Substitutions in a minibinder against ribosomal protein uL24

The starting design was an 86-residue minibinder that laid its first two helices against large ribosomal subunit protein uL24 from an unclassified Candidatus Cardinium. All structures and outcomes here are model predictions, and experiments might show otherwise.

Target: MKQTIKKSFKIHIRTGDRVKILTGKHRNQQGTVLKVFPKKYRAVVEGMNIVVRHLKPSTEHPKGTIQRLPSSIHISNLMLIDAVSGSATRVGRKYNEAGNLQRYAKKTGNFIKNG

Starting binder: MKARLLAVLDQLEDALDDRHDEMGDGADRYVVAFPEQQFVAIYYIRRAVRRGRITDRVFANLARLRRNLRQFLTEEELDRAFAALN

Predicted complex (target, then binder):
Amino acid sequence: MKQTIKKSFKIHIRTGDRVKILTGKHRNQQGTVLKVFPKKYRAVVEGMNIVVRHLKPSTEHPKGTIQRLPSSIHISNLMLIDAVSGSATRVGRKYNEAGNLQRYAKKTGNFIKNG
Amino acid sequence: MKARLLAVLDQLEDALDDRHDEMGDGADRYVVAFPEQQFVAIYYIRRAVRRGRITDRVFANLARLRRNLRQFLTEEELDRAFAALN
């Protein structure tokens, strides 16, 4: 018998979650997750991590143009905000009453709604 | 029309996911940021459709999305996804 329940190392956030940014220019800011890239462990957060590029002049833009592009953030720099408590929390997984593995907020024990 | 639009978006996103997965982890952030911007566009169009706001703006944004996706997807892939609107 296993001594502990083996957890799958899975992405702790999903599209639609509110998250807090833990590092960098946007530290302590909050935003909505717009897309998760599970294979790369990255996510795009609304309004965060915008890369600014100056495109060289062209016939359509003789002076060049400025392009603002969202860039994904590694999920290790994101902490989920529990909608119930409003606080950032680490995420665990445990079986719910229906027998399905479900995310829960470690700080409060509350299940996190999927989707 | 709602279900048809959501099906178009789902197919476009699935195809774009495949292209995003093919990009290396060491790719230039500018190179990766442009396809990542298209996922953001899909998110907002899907949100408007789910909210029942199926307006001329949604169709204009879909047309722009289709134009932008030609850099990543074949015309056959695009035709297949948009066939849900026929």

On binder helix 1, E13, D17 and D21 formed salt bridges with target K35 and K39, while H20 rested against target F37 and K40. Helix 2 covered a more hydrophobic surface that included target L34, F37, L69 and P70. Below, residues belong to the binder unless marked as the target's.

1. With Y30→E/F39→L/Y44→Q, predicted binding dropped. Position 30 exchanged target R53, Q67 and L69 for target V51. L39 kept target F37 but lost target K35, and Q44 only grazed target L34. Stripping aromatic surface from helix 2 probably cost packing.

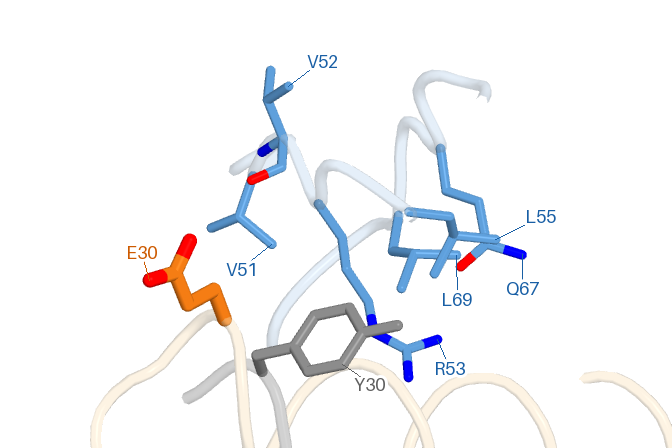
Y30→E near target V51, R53, Q67 and L69, with the old side chain gray, the new one orange and target residues blue. These views use one predicted model apiece and draw its polar contacts as dashes; the description keeps to bonds found in a majority of the models.

2. In the presence of E36→D/Q37→E/F39→E, modelled binding appeared greatly diminished, and no reliable pose emerged. The original helix 2 residues had covered target F37 and P70, nonpolar surfaces that would offer added carboxylates little compensation for shedding water.

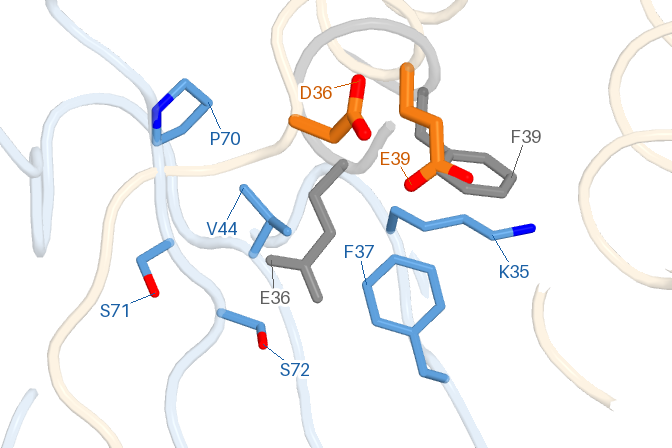
E36→D/F39→E laid onto the earlier pose, beside target K35, F37, P70 and S72.

3. D28→Q/Y43→N was predicted to loosen the binder's hold severely. The candidate could not be placed with confidence. Loop residue D28 had paired with target R53, and Y43 had lain against target T15 and L34, so losing either the charge or the ring could have been responsible.

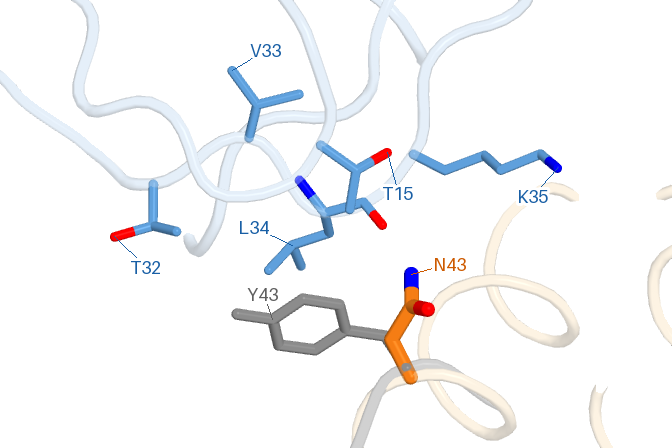
Y43→N laid onto the earlier pose, near target T15 and L34.

4. Relative to the running best, D25→Q/R29→V/Q37→F made the computed interaction far weaker, leaving the pose uncertain. The new side chains could not reproduce D25's salt bridge to target K40 or R29's hydrogen bond to target S71, and phenylalanine may have crowded target P70.

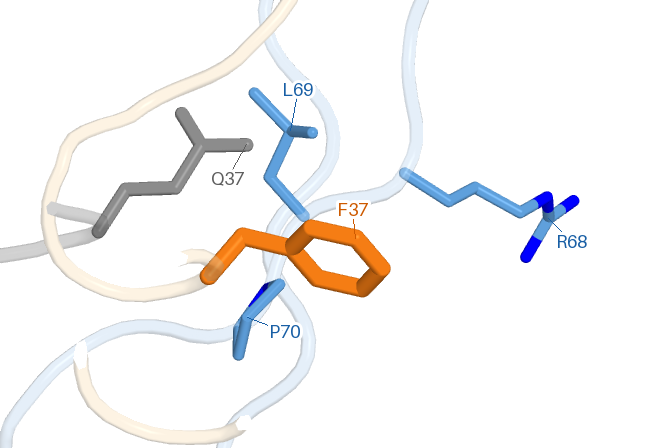
Q37→F beside target R68, L69 and P70.

5. Next came E36→I/Y44→F. Predicted affinity improved, and this became the running best. E36 had touched target F37 and hydrogen-bonded to target S72, whereas I36 nestled among target F37, V44, P70 and S71. F44 stayed on target L34 and traded its hydrogen bond to target E46 for packing. A better hydrophobic fit seemed the likely gain, though neither substitution was tested alone.

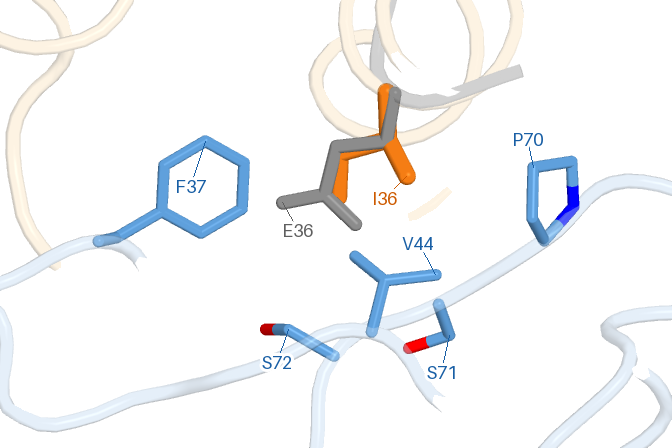
E36→I among target F37, V44, P70, S71 and S72.

6. Once D14→E/M23→F/A33→G was introduced, the modelled interaction weakened. E14 lost the salt bridge D14 had made with target K2, and G33 lacked the methyl group that had met target L69. Loop position 23 had no persistent contact before or after, and the cause remained unresolved.

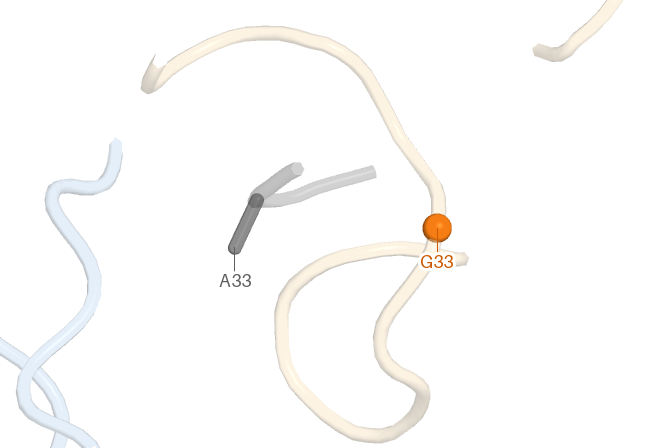
A33→G with the old binder laid onto the new pose and no target residue close enough to draw.

7. Given E13→Q/A33→P/F39→M, predicted binding fell sharply, with no dependable pose. Glutamine removed a charge paired with target K35, and methionine replaced a ring lying on target K35 and F37. Proline may also have distorted helix 2 opposite target L69.

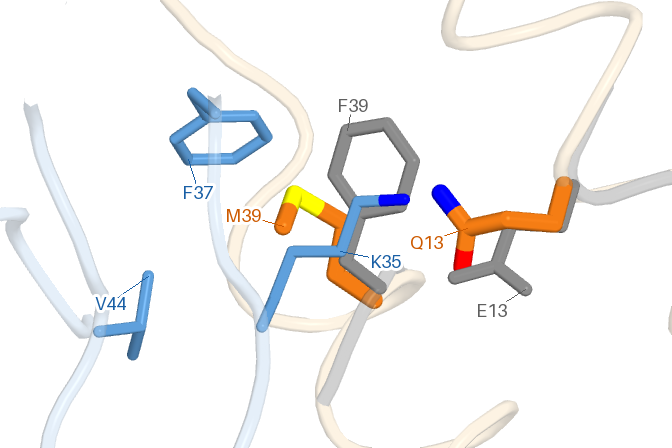
F39→M/E13→Q laid onto the earlier pose, near target K35, F37 and V44.

8. With P35→G/R53→E/N86→Q, computed binding appeared enhanced, and these substitutions joined I36 and F44 in the running best. None of the positions touched the target steadily before or after, so contacts did not explain the gain. Removing proline might have eased helix 2, or a more negative binder might have suited this basic target.

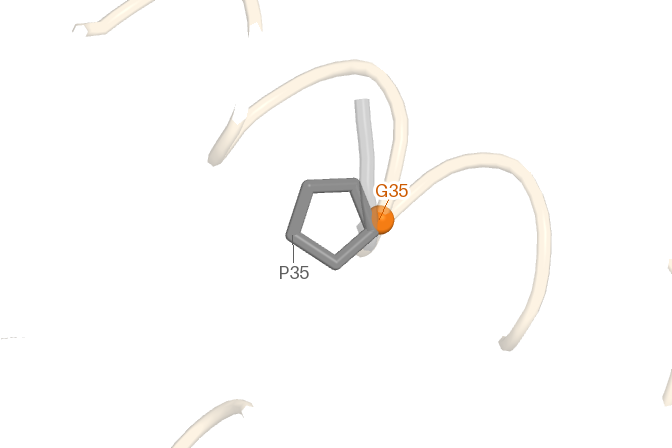
P35→G, with no target residue close enough to draw.

9. D17→W/H20→I/Y30→W was predicted to loosen the hold greatly. W17 reached target F37 and K39, and W30 spread across target V51, V52, R53 and L69. However, D17's salt bridge to target K35 disappeared, as did H20's packing and the backbone hydrogen bonds from H20 and M23 to target K40. Added bulk apparently could not make up for these.

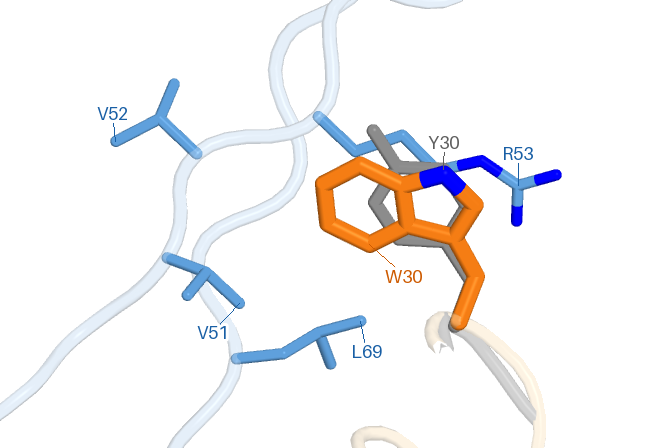
Y30→W against target V51, V52, R53 and L69.

10. Compared with the running best, D14→E/V40→F made the modelled interaction much weaker. Position 14 had no lasting contact in either design. F40 retained target L34 and P70 and added target V44, so the contacts offered no clear explanation, although the ring may have been too large for this part of helix 2.

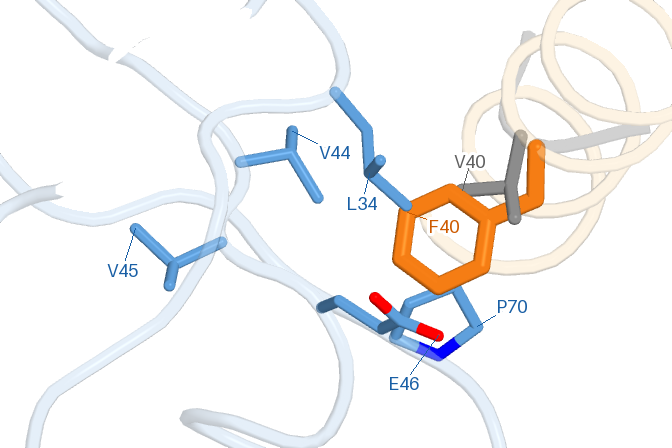
V40→F among target L34, V44 and P70.

11. The next candidate carried E13→P/F39→Y/V40→Y. Predicted affinity worsened greatly, and no convincing pose remained. Proline removed a partner for target K35 and may have disrupted helix 1, while the tyrosines brought hydroxyls and extra bulk to positions that had faced target L34, F37 and P70.

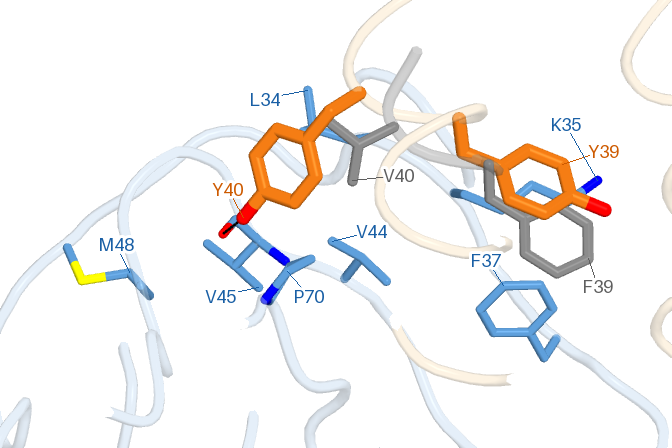
V40→Y/F39→Y near target L34, K35, F37 and P70.

12. Once M23→R/Y30→E was in place, the computed interaction weakened. R23 preserved the backbone hydrogen bond to target K40, but E30 left target V51 and R53 for target Q67. I36 also lost target F37, and V40 lost target P70, suggesting that helix 2 sat less snugly.

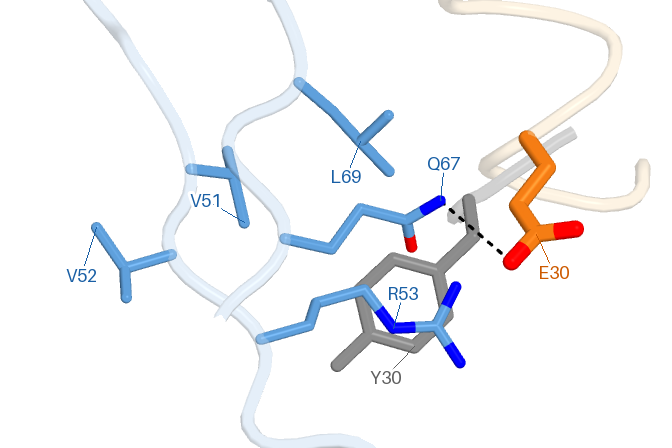
Y30→E near target V51, R53 and Q67.

13. With H20→Y/Y30→D, predicted binding dropped steeply. Y20 still lay against target F37 and K40 but lacked histidine's backbone hydrogen bond. D30 gained a salt bridge to target R53 while giving up tyrosine's packing on target V51 and R53. The new charge pair apparently did not offset the combined losses.

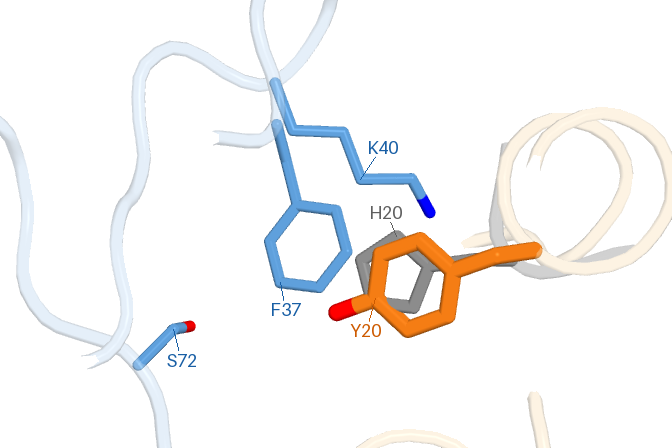
H20→Y beside target F37, K40 and S72.

14. In the presence of D18→E/F34→Y/F39→R, modelled binding appeared diminished. Position 18 stayed out of contact, and position 34 still only brushed target L69. R39 maintained packing against target K35 and F37 but brought a positive charge near that lysine, making repulsion a plausible cause.

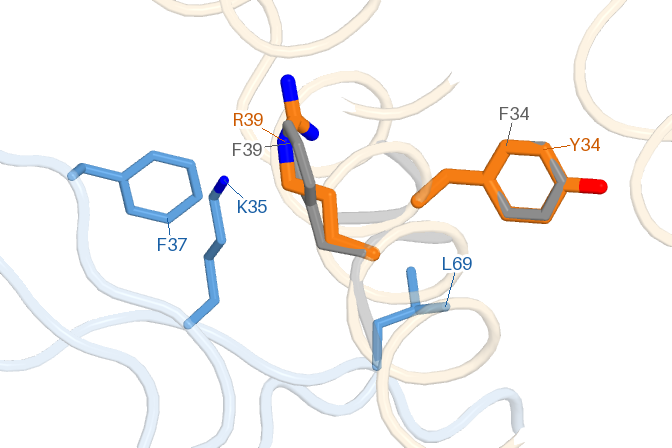
F39→R/F34→Y near target K35, F37 and L69.

15. With D21→S/F34→L, the hold was predicted to stay about the same, and the running best was kept. S21 gave up the salt bridge to target K39, while the new leucine settled against target L69. Either both changes mattered little or their effects cancelled.

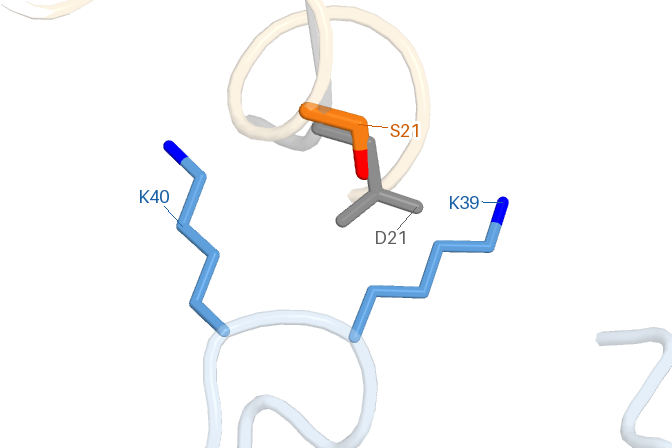
D21→S beside target K39 and K40.

16. Relative to the running best, I36→V/Q37→I made the computed interaction weaker. The shorter V36 kept target V44 and P70 but no longer reached target F37 or S71. I37 met target P70 as glutamine had. Y30 and V40 also lost packing, consistent with a poorer fit along helix 2.

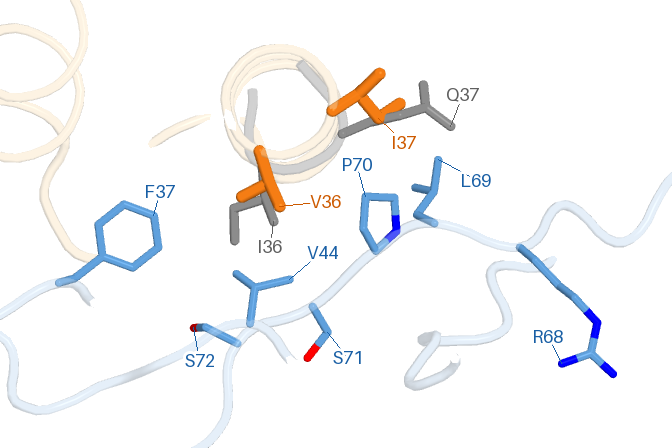
I36→V/Q37→I among target F37, V44, P70 and S71.

17. Then came D17→E/I36→V/F39→K. Predicted affinity worsened markedly, and the binder's placement became uncertain. Lysine at 39 could have repelled target K35, just as the acid paired with that residue was lengthened and the side chain facing target F37 from position 36 was shortened.

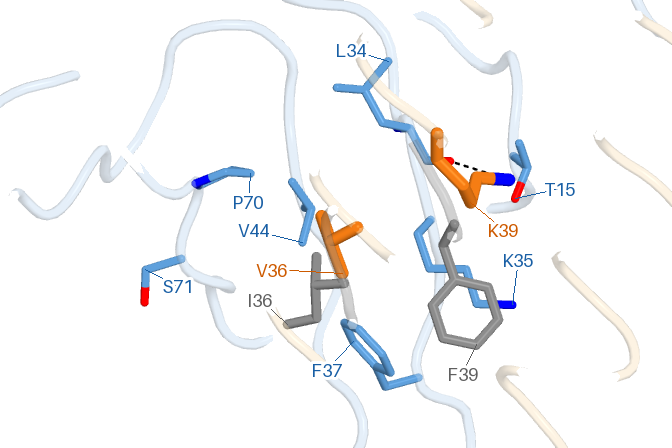
I36→V/F39→K near target K35, F37, V44 and P70.

18. After D18→N/A33→G was introduced, the modelled interaction persisted essentially unaltered, and the pair was not adopted. Position 18 remained off the interface. G33 only skimmed target L69 and P70, but Y30 picked up target L69, perhaps compensating for the missing methyl group.

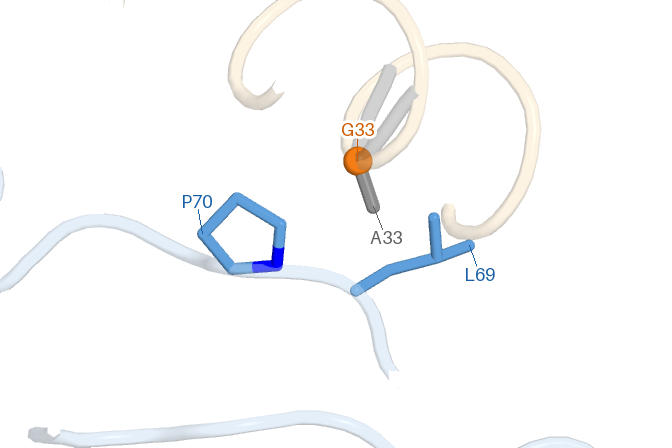
A33→G beside target L69 and P70.

19. Given I45→L/Q71→R, predicted binding stayed roughly level, and the running best stood. Neither position 45 in helix 2 nor position 71 in helix 3 engaged the target steadily before or after, which probably explained the tolerance.

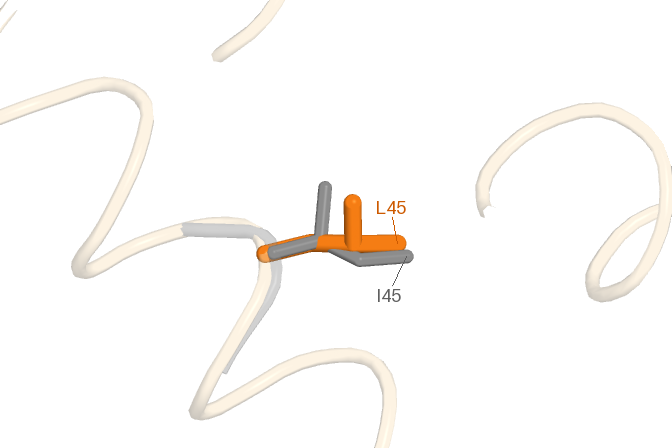
I45→L, with no target residue close enough to draw.

The best design overall was candidate 8, carrying P35→G/E36→I/Y44→F/R53→E/N86→Q. It was predicted to bind far better than the start, and its interface was modelled with confidence.

Final binder: MKARLLAVLDQLEDALDDRHDEMGDGADRYVVAFGIQQFVAIYFIRRAVRRGEITDRVFANLARLRRNLRQFLTEEELDRAFAALQ

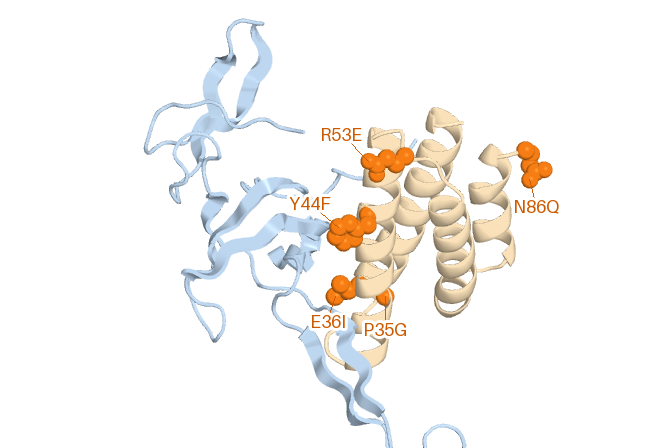
The final complex, with the target pale blue, the binder pale orange and side chains that differ from the start as orange spheres.

Against this target, the predictions favored a largely hydrophobic face on helix 2. Isoleucine at 36 fitted among target F37, V44 and P70, phenylalanine at 39 covered target K35 and F37, and a compact valine at 40 met target L34 and P70. Aromatic residues flanked them, with Y30 on target V51 and R53, and Y43 and F44 on target L34. Along helix 1 and the following loop, the favored arrangement paired acids at 13 and 17 with target K35 and kept the backbone hydrogen bonds from H20 and M23 to target K40. D21 and A33 looked more negotiable.

Because substitutions always came in groups, these preferences remain inferences. The predictions went against candidates with an acid at 30, a smaller side chain at 36, any tested replacement of F39, an aromatic ring at 40 or a new proline in either interface helix.